The target is an Hpt domain-containing protein from Cyanobacteriota.

Target sequence: MAQNFDQEQLEQLAGGDKVFEKELLQMFVGDTENSLQQLATAINTDNQSAVQEVAHYIKGASANVGAVAMSSVAAQLETMAKTGNLGAAAQYLRQLQVLHQDVRRLAH

Starting nanobody sequence: QVQLQESGGGLVQAGGSLRLSCTTSGFTFSNYVMSWFRQAPGEEREFVGAIFLSNGNTYYADSVKGRFTISRDNAKNTFYLQMNSLKTEDTAVYYCAALLFGYGSPGDNYYWGQGTQVTVSS

In silico complex, binder last:
Amino acid sequence: MAQNFDQEQLEQLAGGDKVFEKELLQMFVGDTENSLQQLATAINTDNQSAVQEVAHYIKGASANVGAVAMSSVAAQLETMAKTGNLGAAAQYLRQLQVLHQDVRRLAH
Amino acid sequence: QVQLQESGGGLVQAGGSLRLSCTTSGFTFSNYVMSWFRQAPGEEREFVGAIFLSNGNTYYADSVKGRFTISRDNAKNTFYLQMNSLKTEDTAVYYCAALLFGYGSPGDNYYWGQGTQVTVSS
């Protein structure tokens, strides 16, 4: 989990308050679940601009809470979508889904 | 451009009350968290409380729970920190901060105000 998540960043974000920290993660998990559904739809409909926009959003939201692995994968997907190549997009989506489950377990 | 401006700080006697304001501009997203932090001289910045704008839920540090209340004025893009039963330990510079989901990068998570001084005398 340390390689996938910057716990110090999350602690600083919450000012050291563990209850607030958990609520931030729970909000992120729910928000990201919605974003991943939008991403799946965008990939399935070959909608390049939607893939780029949703990946950009996931990148930023993941960075907010210290989910550094998710942010990195989302950044790679955003870059790929900018070039118009969605050939590996489903692979990135699967990686994000696995990482999202890891964060969900952390927030439970 | 996101801007935050605190106001309402000042000198108050212990046991008194003070209301801080944070006026916001430059964002329209519904998924954000407004937080209050404080920092006394020679100390690290500490969490005071927060409001989640998507659902209105509030959270407070144990040291202020029951004495401080966060609220929002729907029409003015303004957030308040109502501070009651103030103690000399509450003396600090108070900051409002905005966390805008989707706008983060490593090491750059909050938009910060400039701070407002609160001094509680005994």
């Amino acid at each position: 989990m340390a390689q996938n998540f910057d716990q110090e960043q999350l602690e600083q974000l919450a000012g050291g308050d563990k209850v607030f920290e958990k609520e931030l993660l729970q909000m992120f998990v729910g928000d990201t679940e919605n974003s991943l559904q939008q991403l799946a739809t965008a990939i399935n409909t070959d909608n390049q601009s939607a893939v780029q926009e949703v990946a950009h959003y996931i990148k930023g939201a993941s960075a907010n809470v210290g989910a550094v692995a998710m942010s990195s994968v989302a950044a790679q997907l955003e870059t790929m979508a900018k070039t118009g190549n969605l050939g590996a997009a489903a692979q990135y989506l699967r990686q994000l889904q696995v990482l999202h489950q890891d964060v969900r377990r952390l927030a439970h | 451009q996101v801007q935050l401006q605190e106001s309402g700080g000042g000198l108050v006697q212990a046991g008194g009350s003070l209301r801080l304001s944070c006026t916001t501009s430059g964002f329209t997203f519904s998924n954000y968290v407004m937080s209050w932090f404080r920092q006394a001289p020679g100390e690290e910045r500490e969490f005071v409380g927060a409001i989640f704008l998507s659902n209105g839920n509030t959270y407070y540090a144990d040291s202020v729970k029951g004495r401080f209340t966060i609220s929002r004025d729907n029409a003015k893009n303004t957030f308040y920190l109502q501070m009651n039963s103030l103690k000399t330990e509450d003396t600090a510079v108070y900051y409002c901060a905005a966390l805008l989901f989707g706008y983060g990068s490593p090491g750059d998570n909050y938009y910060w105000g400039q701070g407002t001084q609160v001094t509680v005398s005994s």

All structures and binding effects here are computed rather than measured, and may be mistaken.

The first design makes two CDR3 changes, L99M and G104Q, to the starting nanobody, which is the template until a variant outranks it. L99 rests against the target's L13 and N64, while G104 only grazes its G60, A63 and N64. For this variant, the predicted strength of binding shrinks. M99 keeps both contacts and adds target L24, Q104 stays marginal, and the binder's F47 leaves target D17. The longer reach brings no evident benefit, though either change could be responsible.

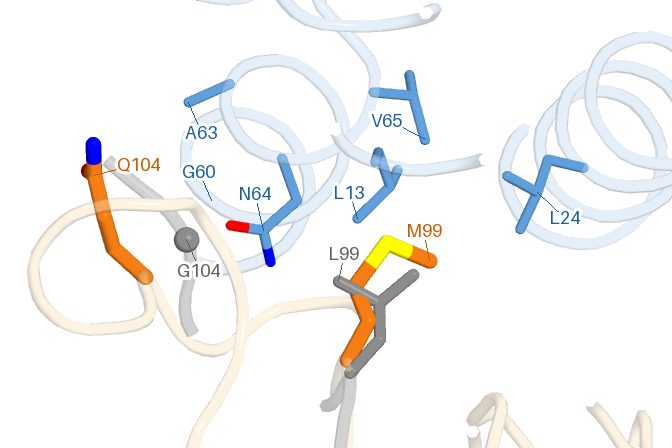
L99M and G104Q, with old side chains in gray, new ones in orange, and target residues including L13, L24 and N64 in blue. The close-ups each come from a single predicted structure, whose polar contacts are dashed; the description keeps to bonds found in a majority of the models.

Next come S35K in CDR1 and F101L in CDR3. The binder's S35 brushes target F20, and F101 lies against target M27, N64 and V65. Modelled binding strength seems level with the template, which stays unchanged. K35 meets F20 and hydrogen-bonds to the backbone of target L13. L101 contacts target M27, F28 and A61, and its backbone bonds to N64. Contacts lost at binder F47, L99 and N109 may cancel these gains.

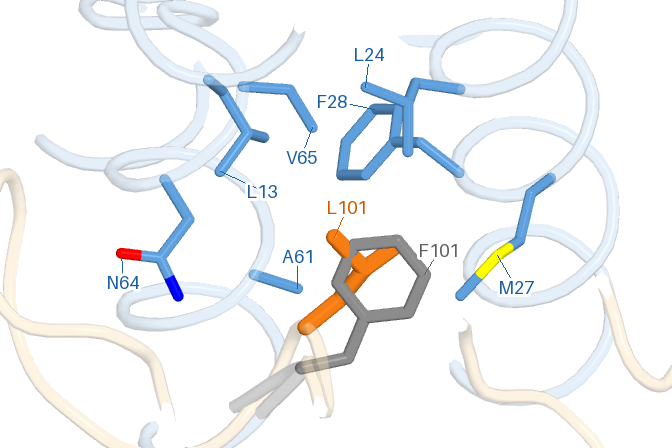
F101L among target residues including M27, F28, A61 and N64.

S105P replaces a CDR3 serine that skims the target's Q9 and A63. Carrying S105P, the binder is predicted to bind better, and this design becomes the template. P105 has no lasting contact with the target, so the contacts do not explain the gain. Proline restricts the backbone and may favor a useful loop shape in this pose.

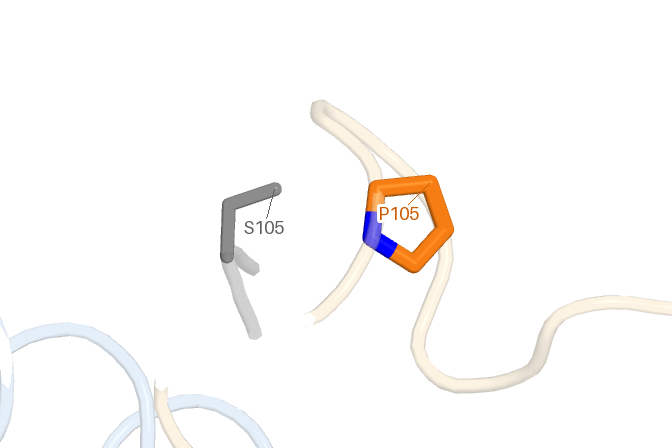
S105P, with the old binder laid onto the new pose and no target residue near enough to draw.

N57S in CDR2 is paired with Y103G in CDR3. The binder's N57 has no stable partner, whereas Y103 leans on target Y57. With both changes, computed binding comes out weaker than for the template. S57 is also unengaged, and G103 only grazes target H56 and Y57. Losing the aromatic ring is the likelier cause, although the pair does not isolate it.

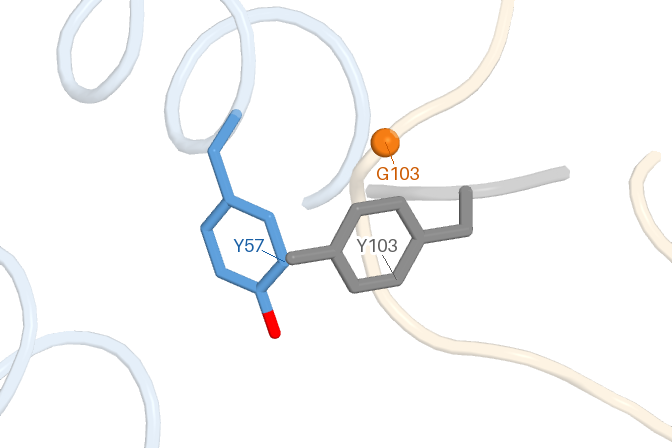
Y103G beside target Y57.

F52V and Y110M replace two aromatic residues. F52, in CDR2, covers the target's F20, E23, L24 and M27; Y110, in CDR3, touches target L13 and hydrogen-bonds to its backbone. This variant's affinity is estimated to be far higher than the template's, and both changes are carried forward. V52 touches just E23 and M27, M110 meets target N64, and the pose shifts. Framework residues F37 and F47 now reach target L13 and A14 respectively, and binder N55 bonds to E23. Less bulk may let the nanobody seat itself better, but neither change can take the credit alone.

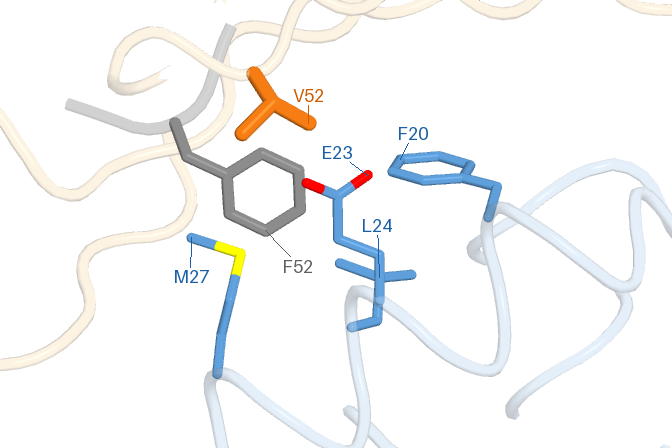
F52V against target F20, E23, L24 and M27.

N109F and M110H alter neighbors in CDR3. N109 lies against the target's Y57 and A61 and hydrogen-bonds to its N64, which M110 also touches. For this variant, predicted affinity declines sharply. H110 bonds to N64, but F109 sits on target L13 and F20 in a shifted pose, and the framework contacts with target L13 and A14 disappear. The new ring may compete with the framework for the same hydrophobic patch.

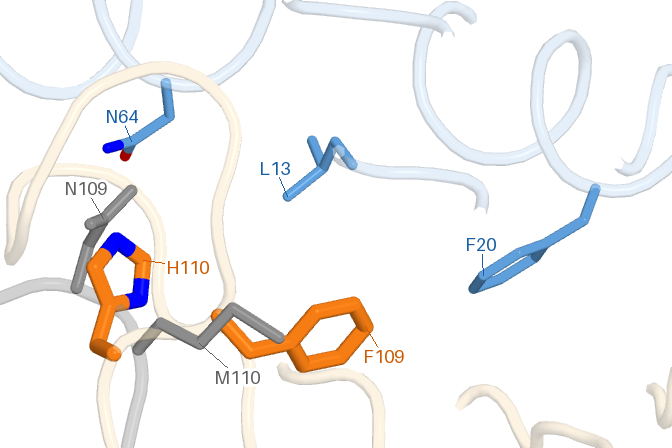
N109F and M110H with target L13, F20 and N64, the old binder laid onto the new pose.

S30D changes a CDR1 serine with no regular partner, and P105A removes a proline that now rests on the target's V54 and Y57. The modelled strength of binding persists, and the template is kept. Neither new residue holds a contact, while binder M110 gains target L13. The proline's packing appears dispensable in this pose.

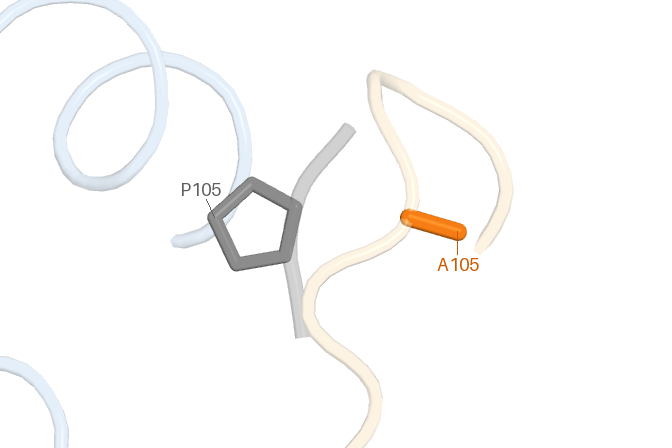
P105A, with the old binder laid onto the new pose and no target residue within drawing range.

V52Y and L99E change the valine beside target E23 and M27 and the leucine beside target L13. Predicted binding strength seems far lower than for the template. No reliable pose emerges, so the new contacts cannot be described. Plausibly, tyrosine crowds the target helix, glutamate puts a charge against a hydrophobic surface, or both.

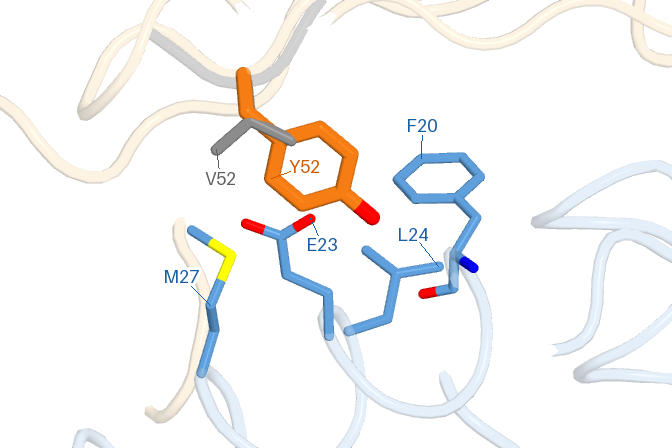
V52Y laid onto the earlier design's pose, with target F20, E23, L24 and M27.

L100R and P105Y both fall in CDR3, where L100 barely reaches the target's D31 and Y57, and P105 contacts its V54 and Y57. Carrying these changes, the binder is expected to bind better, and it becomes the template. R100 lies against Y57, while Y105 finds no consistent partner. Arginine's flat, charged end suits an aromatic ring, which may outweigh the lost hydrogen bond from binder N109 to target N64, though the two changes are not separated.

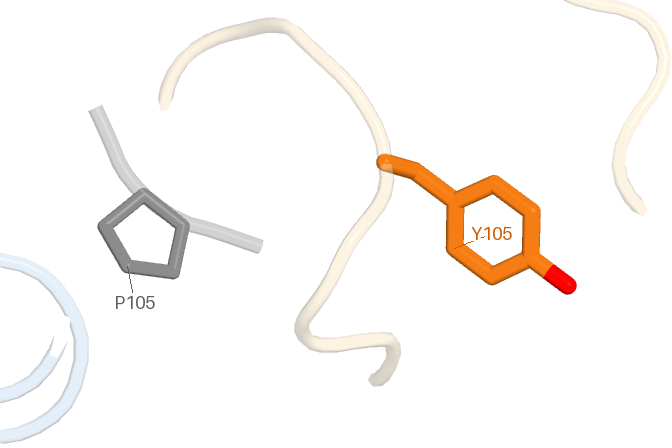
P105Y, with the old binder laid onto the new pose and no target residue close enough to show.

N55S and Y59S shorten two CDR2 side chains. Both originals hydrogen-bond to target E23, and Y59 also spreads over target V19, F20 and E23. With the two serines, predicted binding comes out weaker than for the template. S55 keeps its bond, while S59 gives up V19 and E23, touches target D17 and F20, and bonds to the backbone of target A14. That exchange probably fails to make up for the tyrosine.

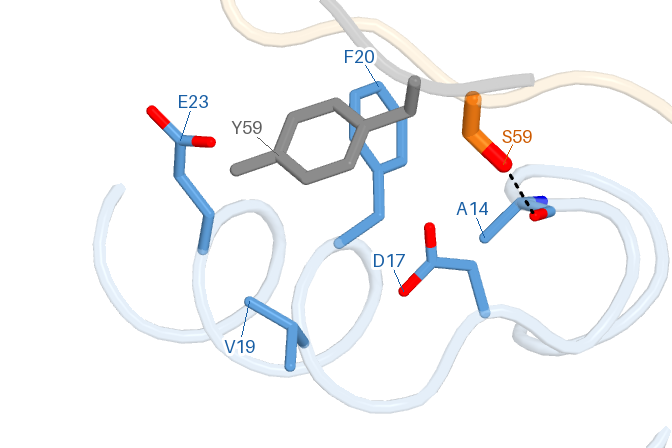
Y59S with target A14, D17, V19, F20 and E23.

R100P and Y103G replace two side chains that contact target Y57. Y103 also lies against the target's S35, Q38 and V54, and its backbone bonds to target D31 and Y57. This variant's affinity is estimated to be lower than the template's. P100 disengages and G103 merely brushes Y57. Binder Y105 picks up target E53 and V54, apparently too little to compensate.

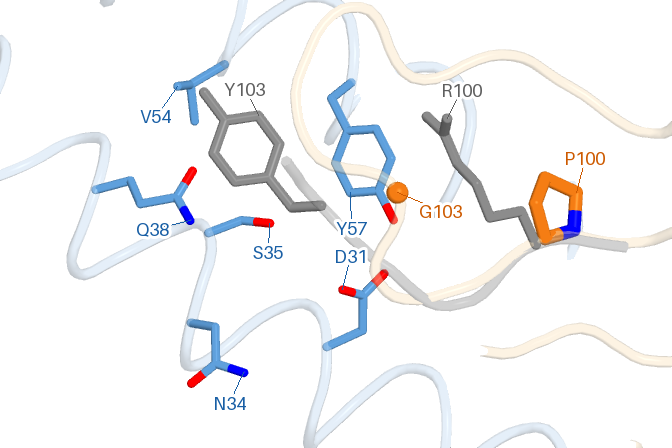
Y103G and R100P with target residues including D31, Q38, V54 and Y57.

Y59A, on its own, removes the ring that covers target V19, F20 and E23 in a residue that also hydrogen-bonds to E23. Computed affinity declines steeply. A59 retains only F20, and binder R100 loses target Y57. Tyrosine probably suits this spot because it offers both a broad nonpolar face and a hydroxyl for the nearby acid.

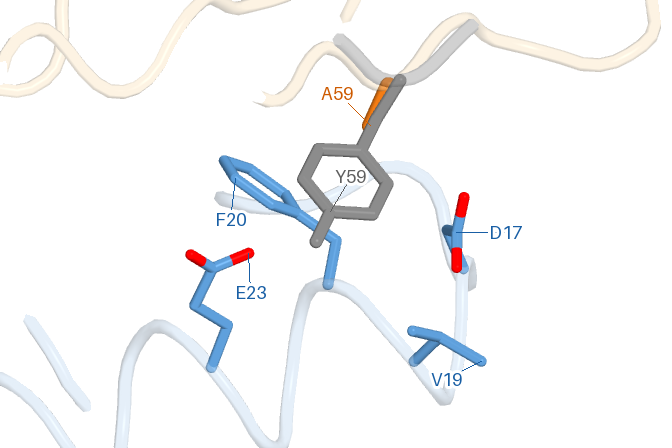
Y59A with target D17, V19, F20 and E23.

F101I changes the CDR3 ring that sits among the target's L24, M27 and F28. For this variant, the expected strength of binding shrinks. I101 reaches only M27, and binder L99 loses target L13. Hydrophobic character alone seems insufficient, as the shorter, branched side chain does not span the patch.

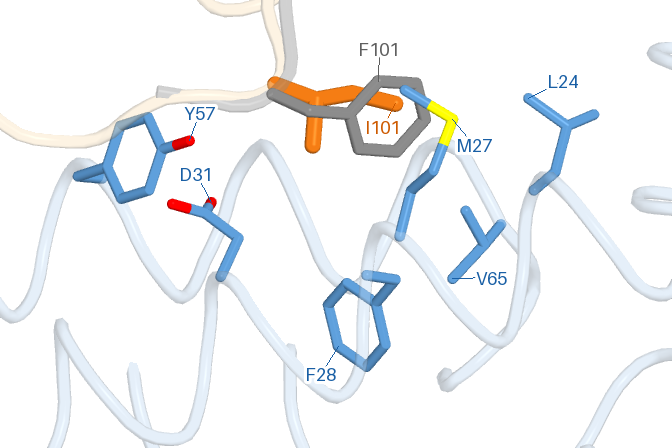
F101I among target residues including L24, M27 and F28.

Y103R replaces the tyrosine that contacts target S35, Q38, V54 and Y57 and makes backbone bonds to target D31 and Y57. Modelled binding strength seems lower than for the template. R103 only skims target D31, N34 and Q38, and binder R100 comes away from Y57. A flexible arginine probably anchors the loop less well than a ring.

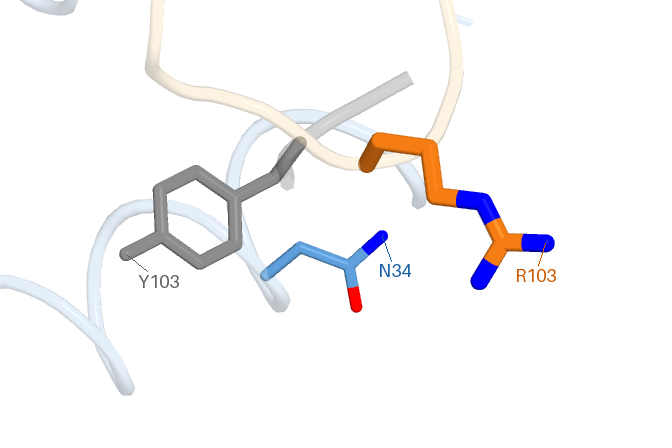
Y103R near target N34, with the old binder laid onto the new pose.

The next design combines Y103R with V33L, at a CDR1 valine that touches target F20 and M27. Carrying both, the binder is predicted to bind worse than the template. L33 trades M27 for target L24. Here R103 is well engaged, with a hydrogen bond to target Q38, a salt bridge to E53 and packing against V54 and Y57. However, the backbone bonds at position 103 are gone, as is the one from binder G102 to target D31. The new polar contacts may be a poor substitute.

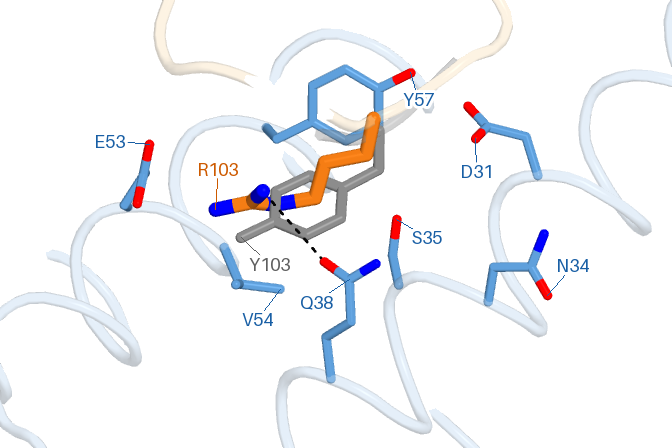
Y103R with target residues including Q38, E53, V54 and Y57.

L99K and G102N both alter CDR3. L99 touches target L13 and N64, and the G102 backbone bonds to target D31 and Y57. With these changes, computed binding comes out far weaker than for the template. K99 keeps L13 and bonds to target Q9, but N102 makes only glancing contacts and the pose shifts. A side chain at 102 may prevent the backbone's close approach, and a charge beside L13 may add to the cost.

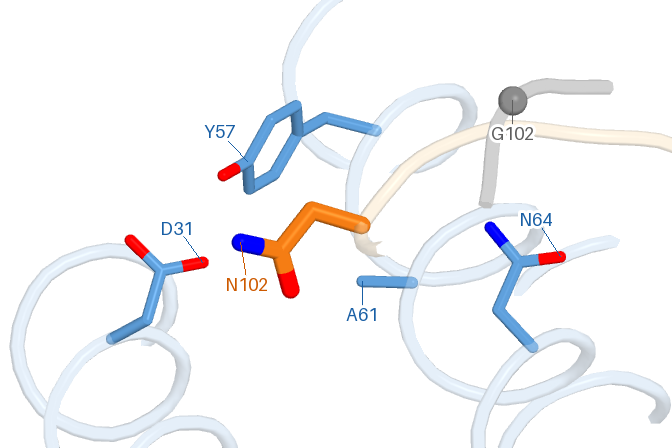
G102N with target D31, Y57, A61 and N64, the old binder laid onto the new pose.

A50F enlarges a CDR2 alanine that rests on target F20. The variant's affinity is estimated to be far lower than the template's. F50 touches F20 and target E23, but the pose moves, taking binder F37 off target L13 and binder F47 off target A14 and G15. The ring likely acts as a wedge where a methyl group fits.

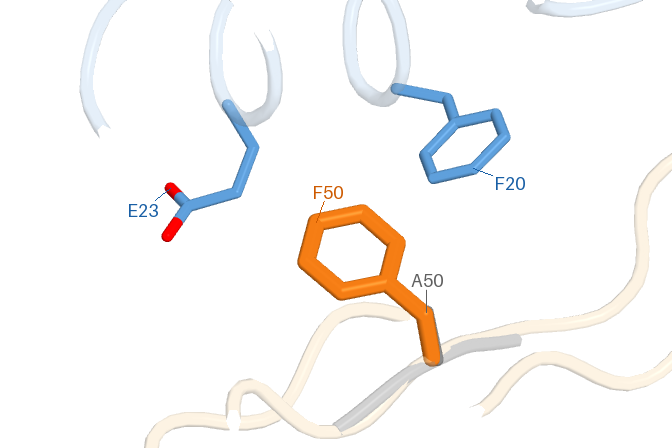
A50F with target F20 and E23, the old binder laid onto the new pose.

V52F and S54R both lie in CDR2, where V52 contacts target E23 and M27 and S54 has no settled partner. Predicted affinity declines sharply. F52 adds target F20 and L24, and R54 forms a salt bridge with E23 and touches M27. Meanwhile binder V33, L99 and R100 lose target M27, L13 and Y57 respectively, suggesting that the local gains spoil the wider fit.

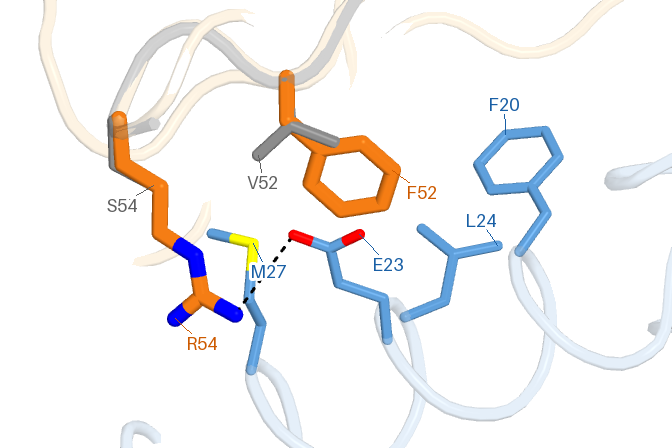
V52F and S54R with target F20, E23, L24 and M27.

V52F is also paired with R100P, changing the valine on target E23 and M27 and the arginine on target Y57. The modelled strength of binding shrinks greatly. F52 again adds target F20 and L24, P100 disengages, and the pose shifts, costing binder G102 and Y103 some of their backbone bonds. Proline may contribute, but every design that returns a ring to position 52 fares far worse, which points to bulk there as a shared cause.

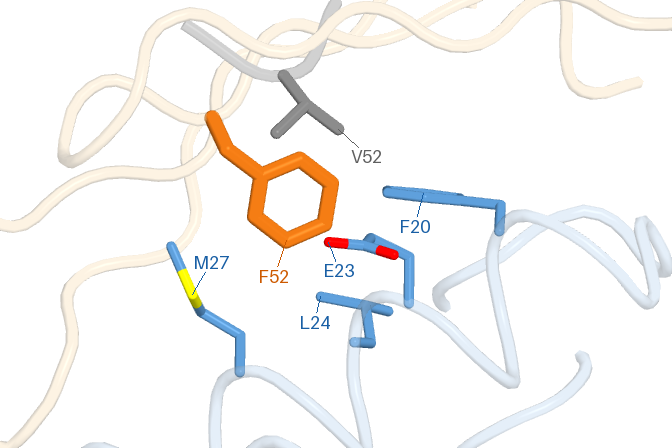
V52F with target F20, E23, L24 and M27.

The best design overall carries F52V, L100R, S105Y (by way of proline) and Y110M. It is predicted to bind far better than the starting nanobody, and its interface is modelled with confidence.

Final sequence: QVQLQESGGGLVQAGGSLRLSCTTSGFTFSNYVMSWFRQAPGEEREFVGAIVLSNGNTYYADSVKGRFTISRDNAKNTFYLQMNSLKTEDTAVYYCAALRFGYGYPGDNMYWGQGTQVTVSS

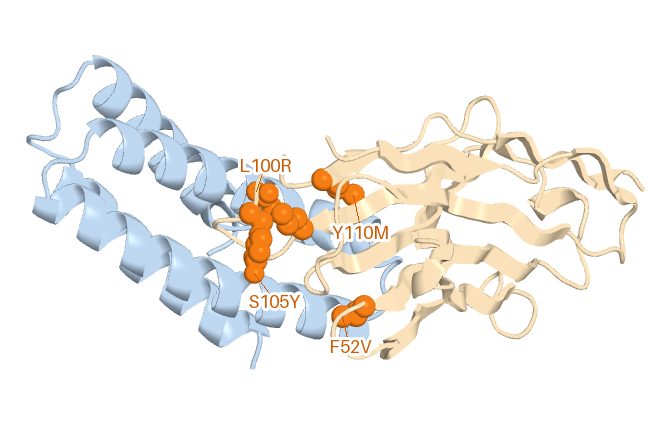
The final complex, with the target in pale blue, the binder in pale orange, and side chains that differ from the start as orange spheres.

The predictions favor a binder that sits close against the target helix bearing F20, E23 and M27. That means small side chains at binder positions 33, 50 and 52, here valine, alanine and valine, with the evidence most direct at 50. Tyrosine is favored at 59, where it covers target V19 and F20 and joins binder N55 and N57 in hydrogen-bonding to E23. Framework F37 and F47 extend the nonpolar contact over the target's L13, A14 and G15.

In CDR3, the predictions favor leucine at 99 against target L13 and phenylalanine at 101 across target L24, M27 and F28, although leucine at 101 is tolerated alongside S35K in the starting pose. Glycine at 102 and tyrosine at 103 support backbone bonds to target D31 and Y57. Binder R100 and N109 also contact Y57, and M110 meets target N64, but these three are only tested in paired changes. Position 105 appears permissive.

The changes to avoid, on these predictions, are rings at binder positions 50 and 52, loss of the rings at 59 and 103, and isoleucine at 101. Paired changes also cast doubt on a charge at 99, proline at 100, a side chain at 102 and a ring at 109. An added contact or salt bridge seems to be worth little when it unseats the framework or the CDR3 backbone.